Side-chain swaps in a minibinder against a DUF4219 domain-containing protein

The target was a DUF4219 domain-containing protein from Pentapetalae.

Target sequence: MASNGLSLNTPQTFTGENYQIWSVKMKSYLEAYDLWEFVMEDRLIQPLPANPTLAQIKAHSDEKTKKYKVKTIIQNSVSDSIFSKIIACETAKKAWETLKQEYQGSEQGRQNQILNLKRDFESLRMQDDETIAKYSDRISLIVNKIRLLGEDFKDDKIVEKILVTISE

Starting binder sequence: SVPLAASMLYFFRRLHRKSPSERAAARTIIALLEFILKIPVNSGDPKYFSLIRLIRRLIRVLKESGDIERVFRLLEEYIANN

Predicted structure:
């Protein structure tokens, strides 16, 4: 297993979709490991004094390790194409802010995406050479996208859609 | 639930009237019922368990006999009793 010791519980890789859900899960993950503070603040690691105690050496090393780990976790949590957008970021804070700036939709943007998907759902029709199995897969794909954006979409609507459009 | 069963009865009747043959109608209704079984309808709600059992029965009736009128009667019975 090629992981940083935290990988089994990390969120799904961010591919550019559903940023809101991914970001909430990633924040919760980092909070669980006391790493989120290194995303919120770009803490400068204070240099060791001239004659440091063993406690001071340990604390300095722990801060450096955490700062590096957070950056690596964020870098490994994104697809290669998104990694290219954050590769030059020196800190976890910069990397996170870049992802937020590029992908955080406003609530209005999320609602617009849901509306567009609902419009696509309403316009779905079975093609002349399409099987019921393929048509139902297309319906399910749109519904799954709507549900991933956090919208409650009842199964009854799926059943009614196929019944109406098949009987036309 | 009862609204779903009513919708199925209404649209299956339309499908039957439009179909070129009883066999074509039965095949189409079977495919629709099999798709509906794949949809998780209110997971864990006992009321949908009886509808799922009915749908499985409807599929058996159609595969064994092609008796679409019996499918309509079973749906009407379910609606009346729920």
């Amino acid at each position: 297993m090629a992981s940083n010791g935290l990988s089994l519980n990390t969120p799904q890789t961010f591919t550019g979709e559903n940023y809101q859900i991914w970001s909430v899960k990633m924040k919760s993950y980092l909070e669980a490991y006391d790493l989120w503070e290194f995303v919120m603040e770009d803490r400068l690691i204070q240099p060791l004094p001239a004659n440091p105690t063993l406690a001071q050496i340990k604390a300095h090393s722990d801060e450096k390790t955490k700062k590096y780990k957070v950056k690596t976790i964020i870098q490994n949590s994104v697809s290669d194409s998104i990694f290219s957008k954050i590769i030059a970021c020196e800190t976890a804070k910069k990397a996170w802010e870049t992802l937020k700036q590029e992908y955080q939709g406003s609530e209005q943007g999320r609602q617009n995406q849901i509306l567009n998907l609902k419009r696509d759902f309403e316009s779905l029709r079975m093609q002349d050479d399409e099987t019921i199995a393929k048509y139902s897969d297309r319906i399910s794909l749109i519904v799954n996208k709507i549900r991933l954006l956090g919208e409650d979409f009842k199964d009854d609507k799926i059943v009614e859609k196929i019944l109406v459009t098949i009987s036309e | 639930s009862v609204p779903l069963a009513a919708s199925m009865l209404y649209f299956f009747r339309r499908l039957h009237r439009k179909s070129p043959s009883e066999r074509a109608a039965a095949r189409t209704i079977i495919a629709l019922l099999e798709f509906i079984l794949k949809i998780p309808v209110n997971s864990g709600d006992p009321k949908y368990f009886s509808l799922i059992r009915l749908i499985r029965r409807l599929i058996r009736v159609l595969k064994e006999s092609g008796d679409i009128e019996r499918v309509f009667r079973l749906l009407e019975e379910y609606i009346a009793n729920n």

All structures and binding outcomes described here were predicted by computer, and none was measured.

Round 1. Binder leucine 4, which rested against target Val159 from the first helix, was changed to phenylalanine. The swap was predicted to impair binding, so the starting sequence remained the working design. The variant could not be placed reliably on the target, leaving the cause uncertain, although an aromatic ring may have been too bulky beside Val159.

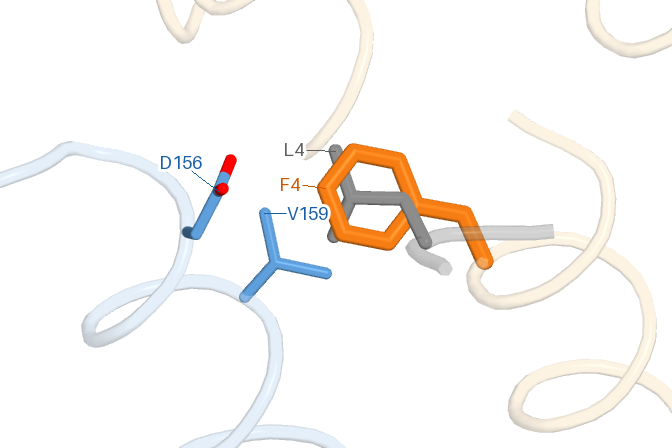
Leucine 4 to phenylalanine, with the old side chain in gray, the new one in orange and target Asp156 and Val159 in blue. Only one of the repeated predictions is pictured each time, with dashes for its possible hydrogen bonds; the text follows the consensus of the predictions, so the two can differ.

Round 2. Further along the first helix, leucine 15, in contact with target Ser167, was changed to phenylalanine. The swap was predicted to be tolerated, with no clear benefit, and was not kept. Phe15 reached target Ile166 as well as Ser167, suggesting that there was room for a ring but little to gain from the added contact.

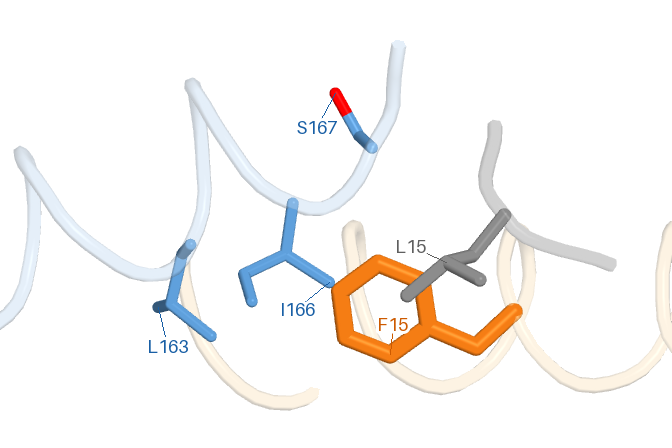
Leucine 15 to phenylalanine, beside target Leu163, Ile166 and Ser167.

Round 3. Changing leucine 32 to methionine altered a second-helix residue that lay against target Ile162 and Ile166. Predicted binding was about the same, and leucine stayed. Met32 met target Leu163 and Ile166, while binder Met8 gained contact with Leu163. One set of hydrophobic contacts had apparently been traded for another of similar worth.

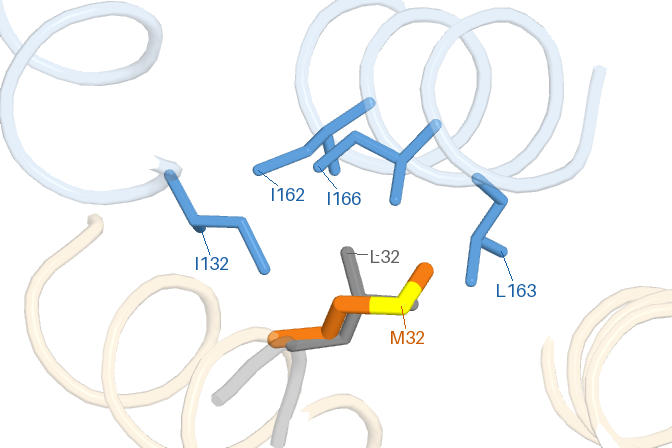
Leucine 32 to methionine, among target Ile132, Ile162, Leu163 and Ile166.

Round 4. Asparagine 42, a binder loop residue that only grazed target Asp155, was changed to leucine. The variant was a poorer predicted binder and was set aside. No dependable bound arrangement emerged, so contacts could not explain the loss. Asparagine often supports turns in a backbone, and leucine may have suited this loop less well.

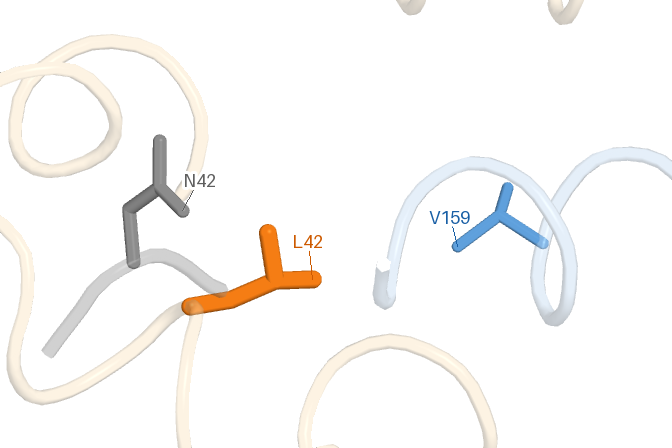
Leucine in place of asparagine 42, with the variant overlaid on the earlier design's pose near target Val159.

Round 5. Two swaps were made together, phenylalanine 11 to isoleucine and isoleucine 39 to lysine. In the first helix, Phe11 had touched target Leu163, Val164 and Ser167; in the second, Ile39 had touched target Asp155 and Ile158. The pair was predicted to be damaging and was dropped. The variant's position on the target was uncertain. Losing the ring at 11 or putting a charge beside hydrophobic Ile158 could each have contributed, but the effects could not be separated.

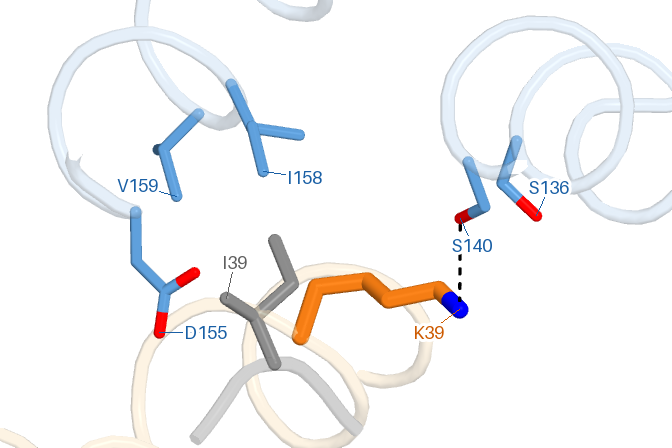
Isoleucine 39 to lysine, with target Ser136, Ser140, Asp155, Ile158 and Val159.

Round 6. Phenylalanine 11 to histidine was combined with leucine 15 to isoleucine. Both old residues had contacted target Ser167, and Phe11 also lay against target Leu163 and Val164. This variant was expected to be a far stronger binder and became the working design. His11 preserved the ring's contacts and added a hydrogen bond to Ser167, while Ile15 touched target Ile166 and Ser167. Histidine offers a flat ring with polar nitrogens, which plausibly suited a hydrophobic patch bordered by serine, though neither swap could be credited alone.

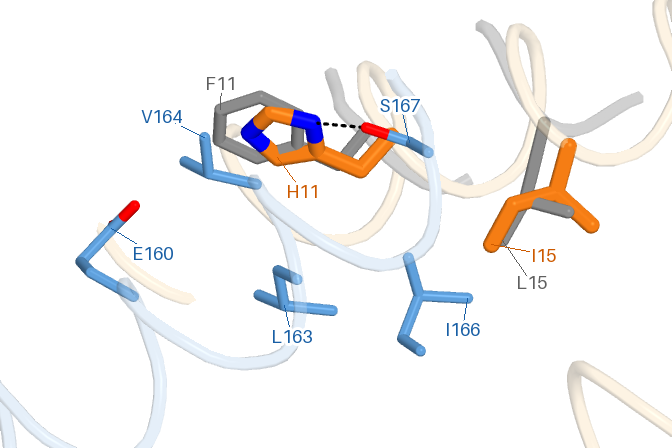
Phenylalanine 11 to histidine and leucine 15 to isoleucine, facing target Glu160, Leu163, Val164, Ile166 and Ser167.

Round 7. Binder leucine 32, still against target Ile162 and Ile166, was changed to valine. The swap was predicted to improve binding and was carried forward. Val32 retained only the contact with Ile166, so added packing did not explain the gain. A side chain shorter than leucine or methionine may have let the second helix settle more comfortably.

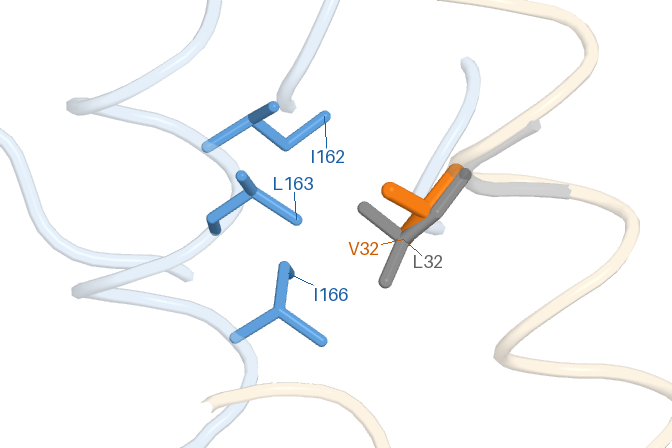
Leucine 32 to valine, next to target Ile162, Leu163 and Ile166.

Round 8. In the first helix, arginine 14 leaned on target Ser167 and was changed to lysine. Modelled binding hardly moved, and the working design kept arginine. Lys14 held the Ser167 contact and formed a salt bridge with Glu168 in a target loop. The attraction may have been offset by the cost of drawing charged groups away from water.

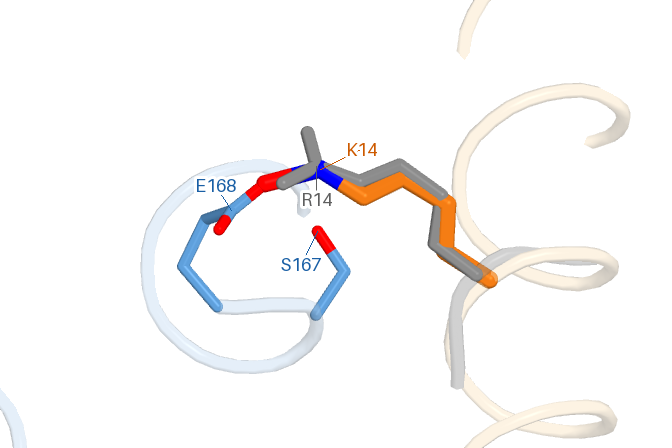
Arginine 14 to lysine, near target Ser167 and Glu168.

Round 9. Tyrosine 48, which hydrogen-bonded to target Asp156 from the binder's third helix, was changed to arginine. The result was neither a better nor a poorer predicted binder, and tyrosine was retained. Arg48 made a salt bridge with the same aspartate, suggesting that either side chain could give this carboxylate a suitable partner.

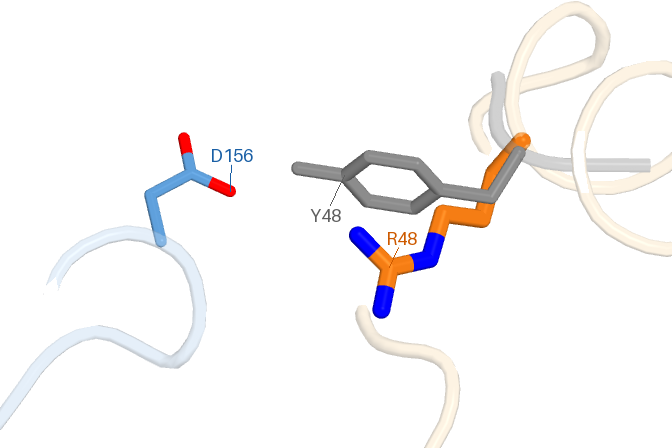
Tyrosine 48 to arginine, opposite target Asp156.

Round 10. The next swap was phenylalanine 35 to alanine, at a second-helix position that had pressed against target Ser136, Ile158 and Ile162. It was predicted to be advantageous and entered the working design. Ala35 only brushed target Ile132, Ser136 and Ile162. Binder Ile36 gained contact with target Leu163, whereas binder Ile15 and Thr28 lost their contacts with target Ile166 and Ile132, respectively. The ring had probably crowded the interface, and relieving that may have outweighed the lost packing.

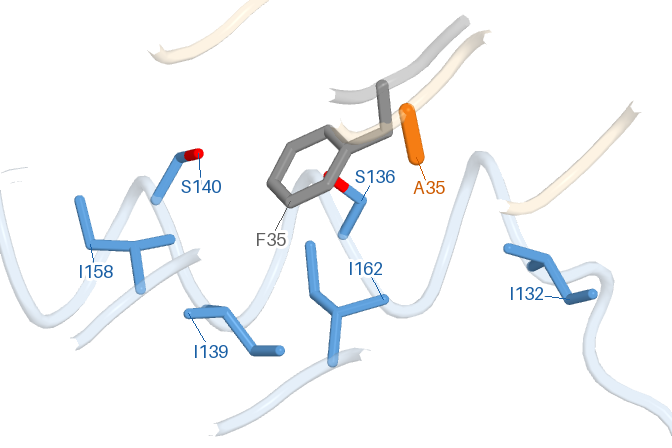
Phenylalanine 35 to alanine, with target residues including Ile132, Ser136, Ile158 and Ile162.

Round 11. Alanine 35, in only light contact with target Ile132, Ser136 and Ile162, was then changed to valine. This swap was predicted to be tolerated but brought no clear gain, so alanine remained. Val35 sat more fully against those same residues. The site seemed able to hold a small branched side chain without needing one.

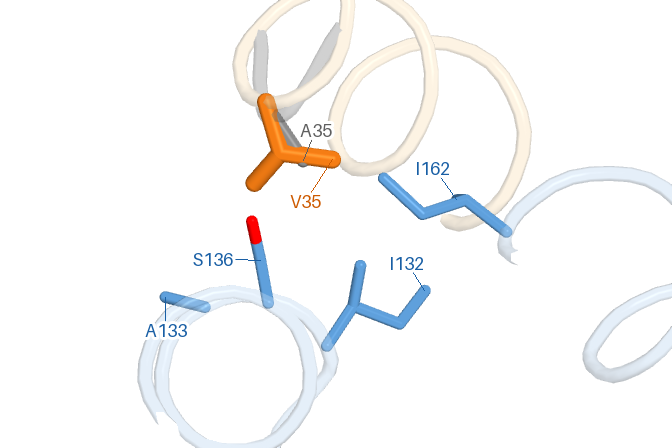
Alanine 35 to valine, beside target Ile132, Ala133, Ser136 and Ile162.

Round 12. Alanine 35 to histidine replaced the same methyl group near target Ile132, Ser136 and Ile162. The variant was expected to be a much weaker binder and was discarded. His35 lay against target Ile132 and Ala133 and no longer reached Ile162. Binder Ala31 lost contact with Ile132, while binder Ile15 regained target Ile166. As with phenylalanine, a ring probably fitted poorly here, and its polarity may have added a penalty among the isoleucines.

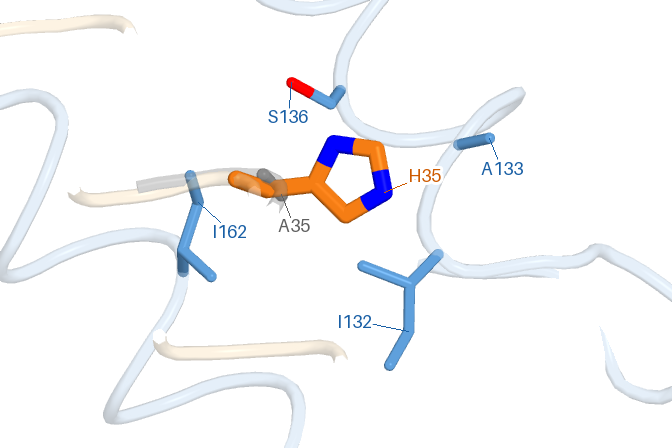
Alanine 35 to histidine, beside target Ile132, Ala133, Ser136 and Ile162.

Round 13. Binder histidine 11, which covered target Leu163, Val164 and Ser167 and hydrogen-bonded to that serine, was changed to isoleucine. The swap was predicted to be severely damaging, and histidine stayed. Ile11 made only glancing contact with Leu163. Along the first helix, Ser7 lost its hydrogen bond to target Glu160, and Phe12 and Ile15 parted from Leu163 and Ser167, respectively. A new salt bridge between binder Lys38 and target Asp137 did not compensate. His11 therefore appeared to help seat much of the helix.

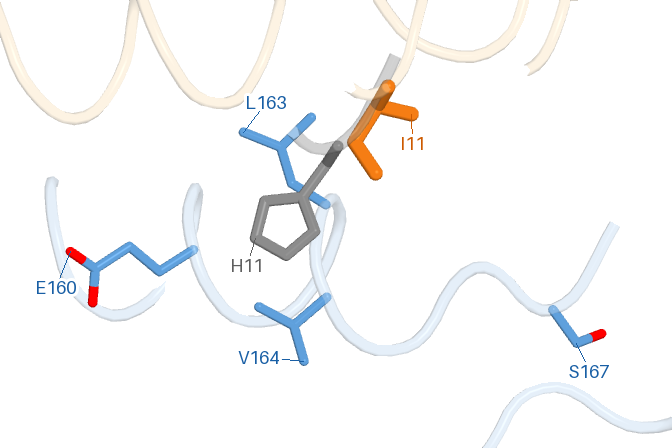
Histidine 11 to isoleucine, facing target Glu160, Leu163, Val164 and Ser167.

Round 14. Changing tyrosine 48 to phenylalanine removed the hydroxyl from the binder residue that hydrogen-bonded to target Asp156. This gave a poorer predicted binder, which was not adopted. Phe48 had no persistent contact with the target, and binder Ile36 lost touch with target Leu163. Since arginine had served about as well as tyrosine, a polar partner for Asp156 seemed to matter more than the ring.

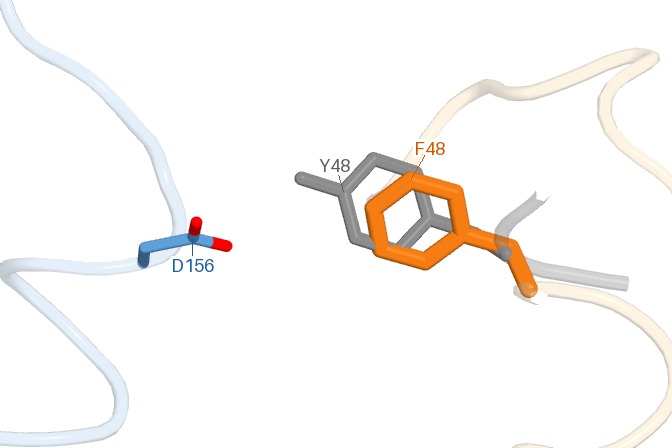
Tyrosine 48 to phenylalanine, opposite target Asp156.

Round 15. Arginine 70, in the binder's fourth helix and without lasting target contact, was changed to glutamate. The swap was predicted to leave binding essentially unchanged and was not kept. Glu70 likewise stayed clear of the target, which probably explained why reversing the charge mattered so little.

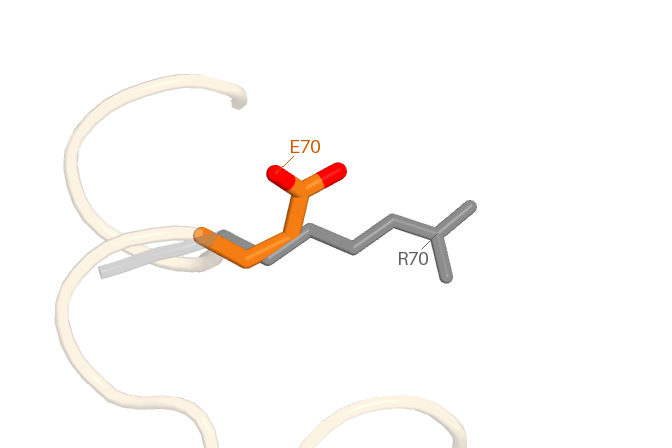
Arginine 70 to glutamate, with no target residue near enough to be drawn.

The best design overall was the working design from round 10, a far better predicted binder than the start, with a confidently modelled interface. It carried phenylalanine 11 to histidine, leucine 15 to isoleucine, leucine 32 to valine and phenylalanine 35 to alanine.

Final binder sequence: SVPLAASMLYHFRRIHRKSPSERAAARTIIAVLEAILKIPVNSGDPKYFSLIRLIRRLIRVLKESGDIERVFRLLEEYIANN

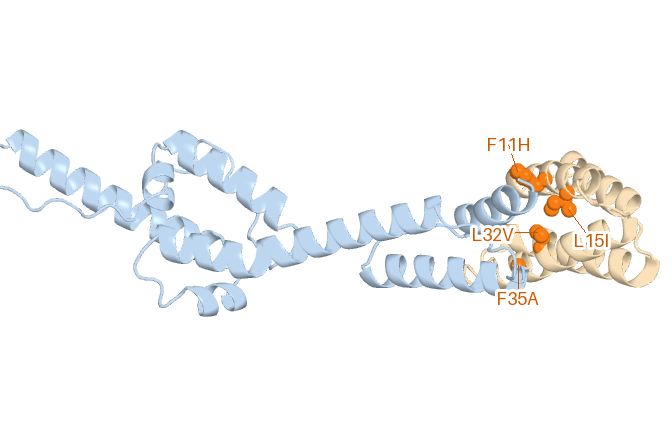
The final complex, with the target in pale blue, the binder in pale orange and side chains that differ from the start as orange spheres.

The predictions favored a binder that covered the target's hydrophobic helical surface and paired with the polar groups around it. From the binder's first helix, Leu4 met target Asp156 and Val159, Met8 and Phe12 met Leu163, and His11, Arg14 and Ile15 gathered around Ser167. From the second, Ala31 met target Ile132, Val32 met Ile166, and Ile36 and Ile39 together covered Asp155, Ile158, Val159 and Leu163. Hydrogen bonds joined binder Ser7 to target Glu160, binder Lys18 to the target backbone at Ser167 and Glu168, and binder Tyr48 to target Asp156.

Among the side chains tried, the predictions favored a hydrogen-bonding ring at binder position 11, compact valine at 32, alanine or valine at 35, and a hydrogen-bond donor such as tyrosine or arginine at 48; position 15 accepted several hydrophobic residues. They disfavored phenylalanine at 4 or 48, rings at 35, isoleucine at 11 and leucine at 42, while lysine at 39 remained suspect but was never tested alone. Close fit and well-placed polar groups appeared to count for more than added bulk.